Side-chain swaps in a nanobody against diacetyl reductase

The surface this nanobody covers on bacterial diacetyl reductase ((S)-acetoin forming) has two main parts: a helical face rich in alanine and glycine, and a neighbouring strand that runs into a loop. The structures and the effects of all swaps on binding are computed, not measured.

Target sequence: MDINIKGAFYGTYEAAQQMVKQGTKGKIINASSIAGHEGFVPLAAYSASKFAVRGLTQTAAKELAKYQITVNAYCPGIVLTPMWDEIDRRLGEINHVPVGESLKETMKGIALGRGETPADVANLVSFLASDKADYITGQAMIVDGGMQYV

Starting nanobody sequence: EVQLVESGGGLVQPGGSLRLSCAASGRTFSTLIMAWYRQAPGKGRELVAGIFPNGSTEYADSVKGRFTISRDNAKNTLYLQMNSLRPEDTAVYYCVAIRIDPVSRPVIINVLTVYWGQGTLVTVSS

This is the structural model for those sequences.
């Protein structure tokens, strides 16, 4: 059984076919992230990943609903990982400020007043993967501590 | 890794047209989500247009009806046809590629990797 969304969801196409073949209820969760960039503009990279994940999620959700497969997405904020240490360092070099200052300034936009942890992200992913989210599909959920409001 | 090189920017009068091109290096071009972003002086980068592997497109409201995004998978090239240009379209235009990698099985978690070009300047001025 072929799924008519190959081009938009190359990485999920085989997994979706397996879910359909097995007759099991399925969950697909798309994640935005930043990696590999030139010109080093982290908020722009984040914006681009949100655009892509929203489009993928909506298209796949519409096509896969008939197979009882939900498709949702999460868009994390500033997850305190080594990647953000590198982002802070490079912004400090560009803007001529000490190490730590760029991240501190960026974090001022977080309403909850702290950086995001991997656990904050994992909690949402766990919920979206559970049966409690069976009626949620096609949705991109911002989990960023109140940085951006759609 | 994906490398992106933009071309086609320049100076144009209001009402004029330009066609931007972006050459992509990579064996998976046909599976990439592609987009154009722009950054006007003193502003952040904003989405102009995007195109998915299945051909579906999305446009910023400010460019609908004037700009057309397209791709040629045989040439690994992304295009932006810009018509009826206005002074507010003045910006550096960036080519963006987004690769999708699945990383988990009972629940599929797709990781998206974003690649940016160096940008090409478009100036719309009398």
């Amino acid at each position: 059984m072929d799924i008519n969304i190959k081009g938009a969801f190359y990485g999920t196409y085989e997994a979706a076919q397996q879910m359909v073949k097995q007759g099991t209820k399925g969950k697909i969760i798309n994640a935005s992230s930043i990696a590999g960039h030139e010109g080093f503009v982290p908020l722009a990279a984040y914006s681009a990943s949100k655009f892509a994940v929203r489009g993928l999620t909506q298209t796949a959700a519409k096509e896969l609903a008939k197979y009882q497969i939900t498709v949702n997405a999460y868009c994390p904020g500033i997850v305190l990982t080594p990647m953000w240490d590198e982002i802070d360092r490079r912004l400090g070099e560009i803007n001529h400020v000490p190490v730590g200052e760029s991240l501190k300034e960026t974090m001022k936009g977080i309403a909850l007043g702290r950086g995001e942890t991997p656990a904050d992200v994992a909690n949402l992913v766990s919920f979206l993967a559970s049966d409690k989210a069976d009626y949620i599909t096609g949705q991109a959920m911002i989990v960023d501590g109140g940085m951006q409001y759609v | 890794e994906v490398q992106l090189v933009e071309s086609g920017g320049g100076l144009v009068q209001p009402g004029g047209s330009l066609r931007l091109s972006c050459a992509a290096s990579g064996r998976t071009f046909s599976t990439l989500i592609m987009a154009w972003y722009r950054q006007a002086p003193g502003k952040g980068r904003e989405l102009v247009a995007g195109i998915f592997p299945n051909g579906s497109t999305e446009y910023a409201d400010s460019v609908k009806g004037r700009f057309t995004i397209s791709r040629d998978n045989a040439k690994n090239t992304l295009y932006l046809q810009m018509n009826s240009l206005r002074p507010e379209d003045t910006a550096v235009y960036y080519c963006v590629a987004i690769r999708i990698d699945p990383v988990s099985r009972p629940v599929i978690i797709n990781v998206l990797t974003v690649y940016w070009g160096q940008g090409t300047l478009v100036t719309v001025s009398s």

Residues are numbered sequentially along each chain, not by an antibody scheme. At the start, binder I33, L47, F52 and E58 gather around target F51 on the helical face, while the long CDR3 loop forms backbone hydrogen bonds with target K27, I29 and A31. Each variant is made from the best design so far, called the reference, and compared with it.

1. The interaction made by the P102R and I108N variant is predicted to keep about the strength of the reference. In CDR3, P102 originally rests on target G11, while I108 packs against target A15, M19 and I28 and bonds to the strand backbone. Their polar replacements only graze the target. The pose shifts, and binder N110 loses its backbone bond to target I29, while binder L112 gains backbone bonds to target S33 and A35. These changes may offset each other. The starting design remains the reference.

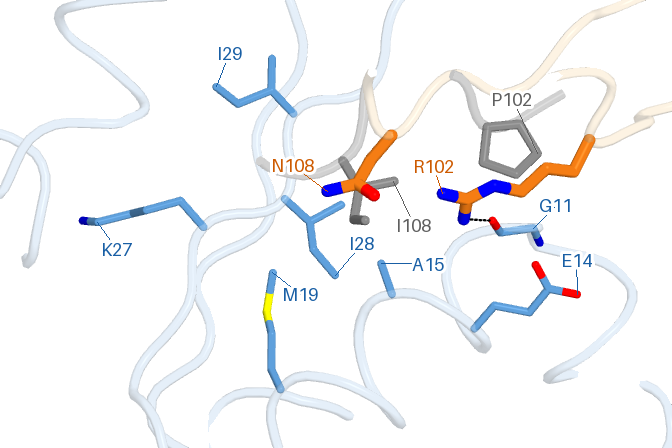
I108N and P102R near target G11, A15, M19 and I28, with old side chains gray, new ones orange and target residues blue. Throughout, dashed lines are the polar contacts of just the one model drawn; the description keeps to bonds found in a majority of the models.

2. The complex formed by the target and the binder bearing I100L, N110H and V114I is predicted to be tighter than with the reference. As the pose shifts, CDR3 position 100 moves from target L56 to A8, and position 114 from target A48 and S49 to A45. H110 keeps the asparagine's hydrogen bond to target N30 and also reaches L56, while its backbone partners change from target I29 and A31 to A31 and S33. Histidine offers both polar nitrogens and a flat packing surface, which plausibly suits this mixed site, although no swap can be credited alone. All three carry forward.

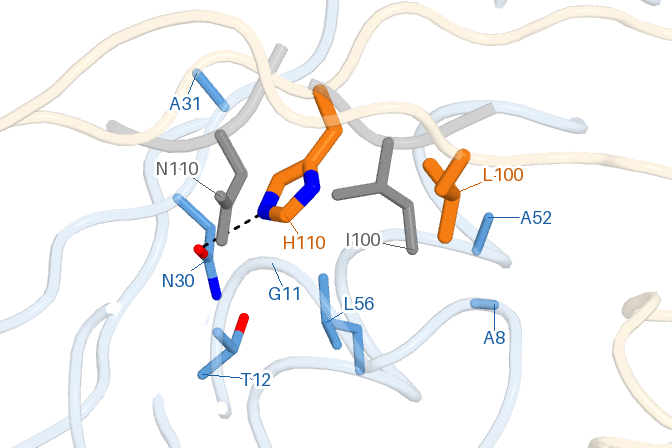
N110H and I100L with target A8, N30, A31 and L56.

3. Once R105G is in place, the binder is predicted to hold the target more tightly. R105 in CDR3 lies against target A15, whereas glycine makes no lasting contact, and nearby binder V107 gains packing against target Y74. Glycine permits backbone angles that other residues resist, so the loop may settle more comfortably beside the strand. This variant becomes the reference.

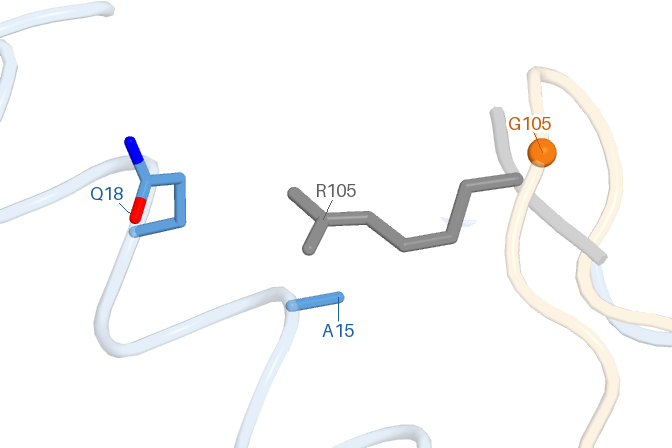
R105G with target A15 and Q18.

4. In the model, N54S renders the binder less sticky toward the target. N54 in CDR2 only brushes target T59, while the shorter serine packs against target I5. The contacts do not explain the decline, and they show that a new contact need not mean a better design. N54 stays.

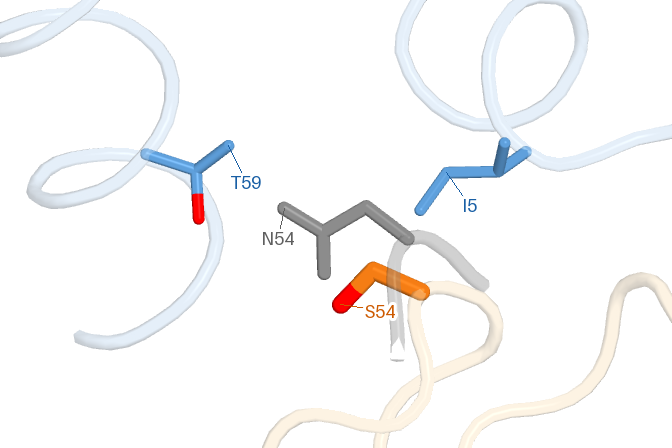
N54S with target I5 and T59.

5. The interaction made by the V107T, I108R and T113N variant is predicted to lose much of its strength. In the reference CDR3, V107 nestles among target I29, Y74 and V125, I108 pairs its backbone with target I29 and A31, and T113 skims target A35 and H37. The variant cannot be placed reliably, so its contacts are unknown. A hydroxyl in a hydrophobic patch and a long charged side chain on the paired segment are both plausible causes. None of the swaps is kept.

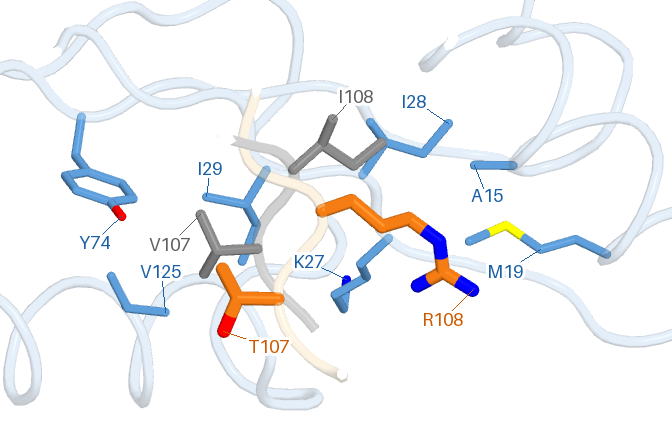
I108R and V107T with target I28, I29, Y74 and V125.

6. With I98E, the modelled complex is far looser than with the reference. I98 in CDR3 sits against target A48, F51 and A52, and the glutamate variant finds no dependable pose. These nonpolar side chains offer a carboxylate nothing to replace the water it would shed, so the cost of burying a charge is the likely reason. I98 is retained.

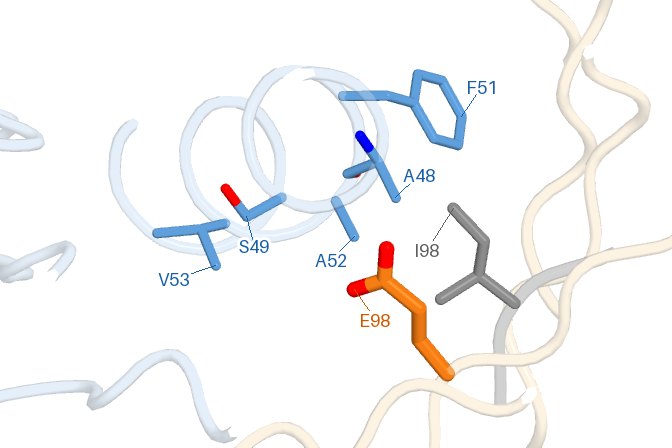
I98E with target A48, F51 and A52.

7. Once F52Y and P53I are introduced, the binder is expected to bind more loosely. In CDR2, F52 covers target F9, F51, A52 and G55, and P53 also leans on F9. Tyrosine adds hydrogen bonds to the backbone of target F51 and G55, but it leaves F9, as does I53, which moves to target A8. Elsewhere, binder I108 and I114 gain packing while T31, L100 and V107 lose some. The new bonds apparently fail to repay these losses, though either swap could be responsible. The reference stands.

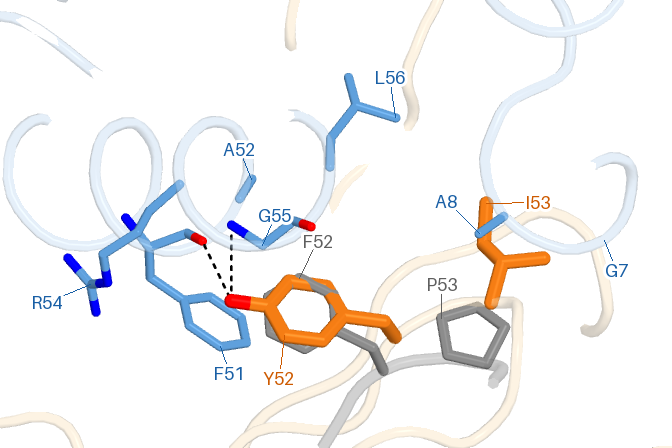
F52Y and P53I with target A8, F51, A52 and G55.

8. Together, P102F, V107I and H110N are predicted to make the binder less sticky. Each of these CDR3 positions loses some reach: 102 keeps target G11 but loses Y10, and 107 keeps target I29 but loses Y74 and V125. N110 preserves the histidine's hydrogen bonds without touching target L56. Binder I108 picks up target A15, but thinner packing overall probably explains the result, even though positions 102 and 107 now carry larger side chains. The variant is set aside.

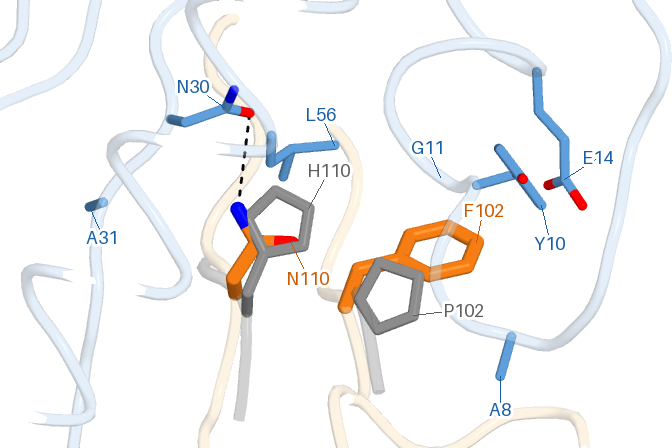
H110N and P102F with target Y10, G11, N30 and L56.

9. The interaction made by the H110N and I114V variant is computed to be far weaker than that of the reference. Both swaps restore starting residues, and the pose shifts. N110 still bonds to target N30 and A31 but loses L56 and the backbone bond to S33, while V114 returns from target A45 to A48 and S49. Binder L100 moves from target A8 to L56, and binder I98 comes off target F51. This drift toward the starting contacts suggests that H110 and I114, singly or together, support the newer pose. Both stay.

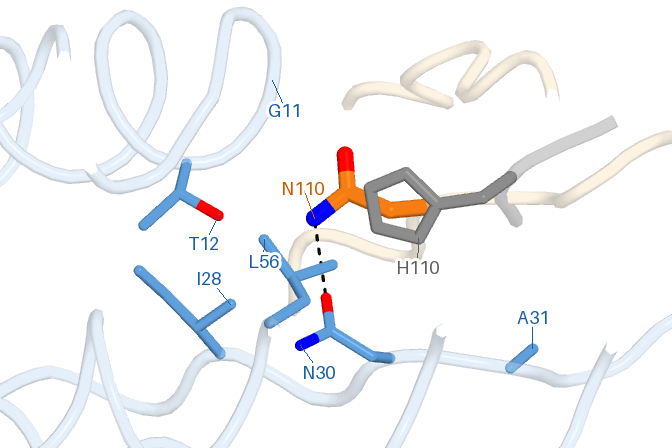
H110N with target N30, A31 and L56.

10. The complex with the binder bearing N54Q, I98P and I109L is predicted to be far looser. N54 in CDR2 and I109 in CDR3 make only glancing contacts in the reference, whereas I98 packs against target A48, F51 and A52. No trustworthy pose emerges for the variant. Proline would shrink that hydrophobic contact and remove a backbone hydrogen-bond donor at the base of CDR3, making I98P a natural suspect, but the other swaps may contribute. The reference is unchanged.

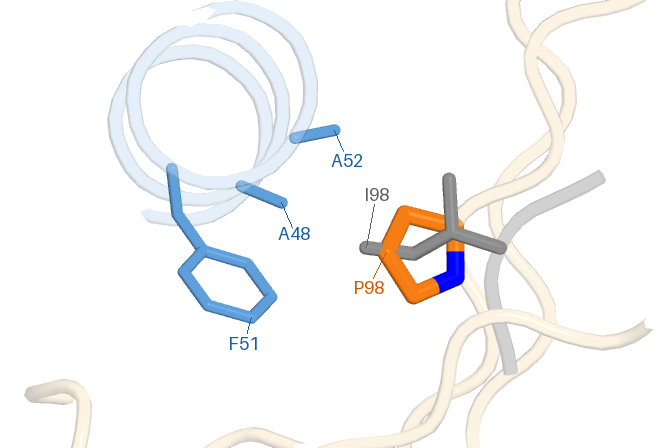
I98P, laid onto the reference pose, with target A48, F51 and A52.

11. Once H110A is made, the binder is expected to bind far more loosely. H110 hydrogen-bonds to target N30, packs against N30 and L56, and pairs its backbone with target A31 and S33. Alanine could in principle make the same backbone bonds, yet the variant has no reliable placement. This single swap points to the side chain itself, which probably helps hold the loop against the strand. H110 is kept.

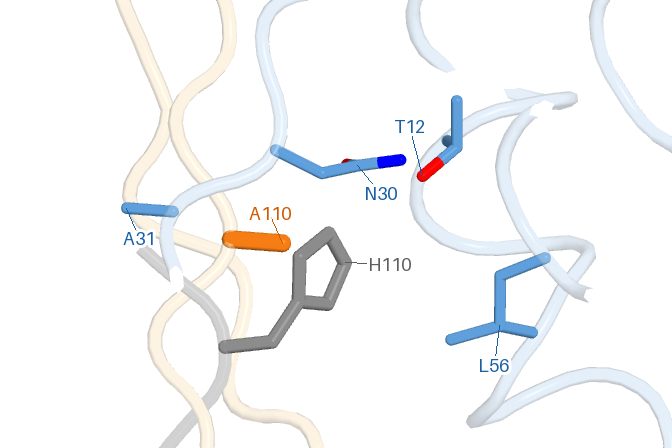
H110A with target T12, N30, A31 and L56.

12. In the model, F52I and P102F leave the binder far less sticky. Where F52 in CDR2 spans target F9, F51, A52 and G55, isoleucine reaches only G55. F102 in CDR3 meets target Y10 and G11, just as proline does. Binder I98 also loses target F51, while binder I108 gains target G11. The contacts implicate position 52, where a branched side chain seems unable to replace a broad ring, but that swap is not tested alone. Neither is carried forward.

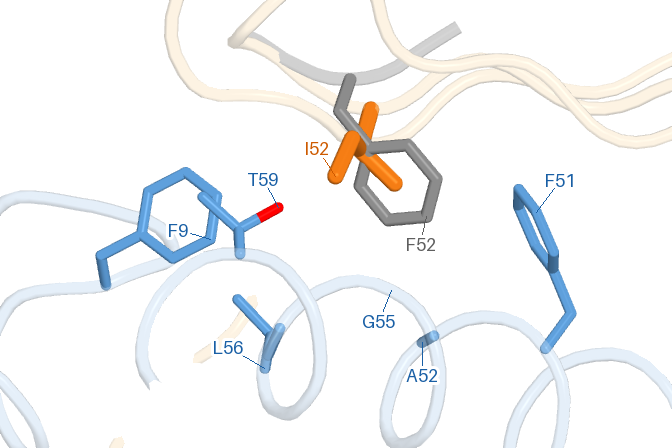
F52I with target F9, F51, A52 and G55.

13. The interaction made by the E58M and L100V variant is predicted to gain strength over the reference. E58 in CDR2 touches target F51 and forms a salt bridge with target R54. Methionine gives up the bridge and packs against both, while V100 in CDR3 keeps leucine's contact with target A8. Binder I33, A35 and I114 gain packing against target L56, F51 and I34, respectively. A flexible nonpolar chain may suit the phenyl ring and the arginine's hydrocarbon stem better than a charge does, though the smaller valine may also help. Both swaps enter the reference.

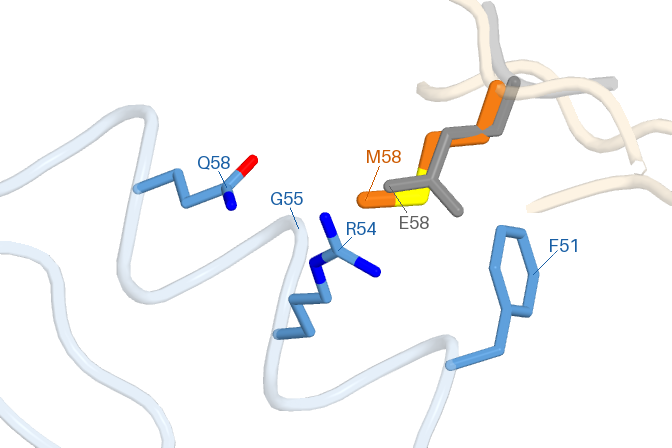
E58M with target F51, R54, G55 and Q58.

14. The complex with the binder bearing F52I, I108L and I109F is expected to be far looser. In the reference, F52 covers target F9, F51, A52 and G55, I108 pairs with the target strand, and I109 lightly touches target A31, S32, S33 and Y74. The variant's pose is too uncertain to read. F52I again accompanies a large decline, but replacing two strand-favoring isoleucines in CDR3 could also disturb the pairing. The reference is retained.

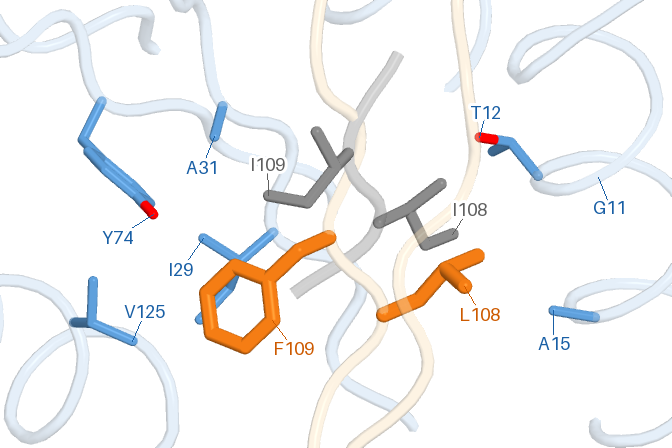
I108L and I109F with target I29, A31, Y74 and V125.

15. Once V100L, P102Q and H110G are in place, the binder is predicted to bind far more loosely. In the reference CDR3, V100 meets target A8, P102 meets target G11, and H110 spans target N30 and L56. No convincing pose is found for the variant. Leucine at 100 is tolerated in earlier references, so the missing histidine is a likelier cause, in line with H110A, although losing proline's rigidity may add to it. These swaps are dropped.

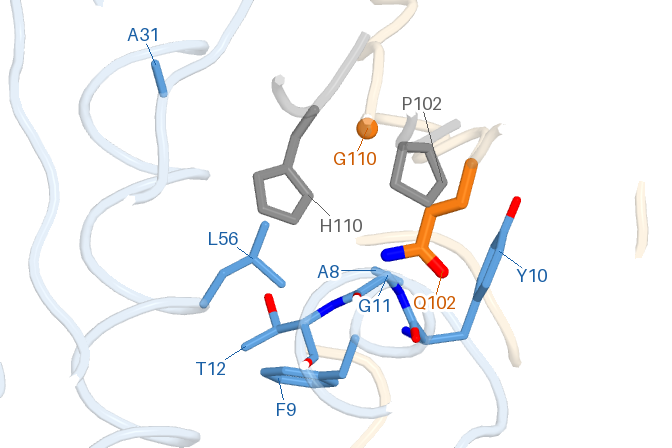
H110G and P102Q, laid onto the reference pose, with target Y10, G11, A31 and L56.

The best design overall is variant 13, which carries E58M, I100V, R105G, N110H and V114I. It is predicted to bind far better than the starting nanobody, and its interface is modelled with moderate confidence.

Final sequence: EVQLVESGGGLVQPGGSLRLSCAASGRTFSTLIMAWYRQAPGKGRELVAGIFPNGSTMYADSVKGRFTISRDNAKNTLYLQMNSLRPEDTAVYYCVAIRVDPVSGPVIIHVLTIYWGQGTLVTVSS

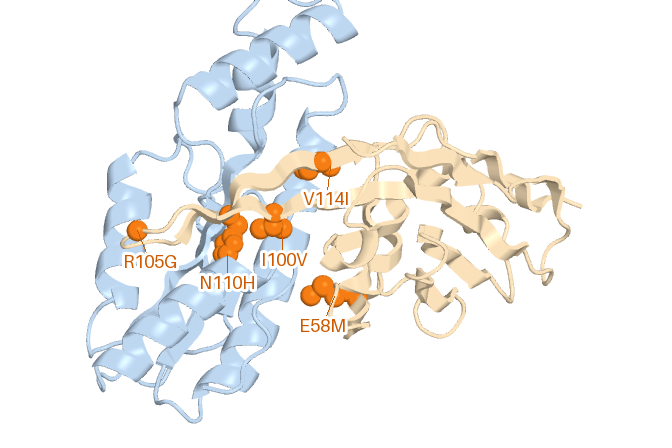
The whole final complex, with the target pale blue, the binder pale orange and side chains that differ from the start as orange spheres.

On the helical face, the predictions favor a hydrophobic cover around target F51: phenylalanine at binder position 52, isoleucine at 98, and methionine at 58, the last introduced together with valine at 100. Along the target strand, they favor a CDR3 that pairs its backbone through positions 108, 110 and 112, with histidine at 110 reaching both target N30 and L56. Glycine is preferred to arginine at binder position 105, and the favored loop also has valine at 107 and isoleucine at 114. The clearest things to avoid are a negative charge at 98 and a very small side chain at 110. Less certainly, since the swaps come in groups, the predictions also disfavor replacing binder F52 or putting polar side chains at both 107 and 108.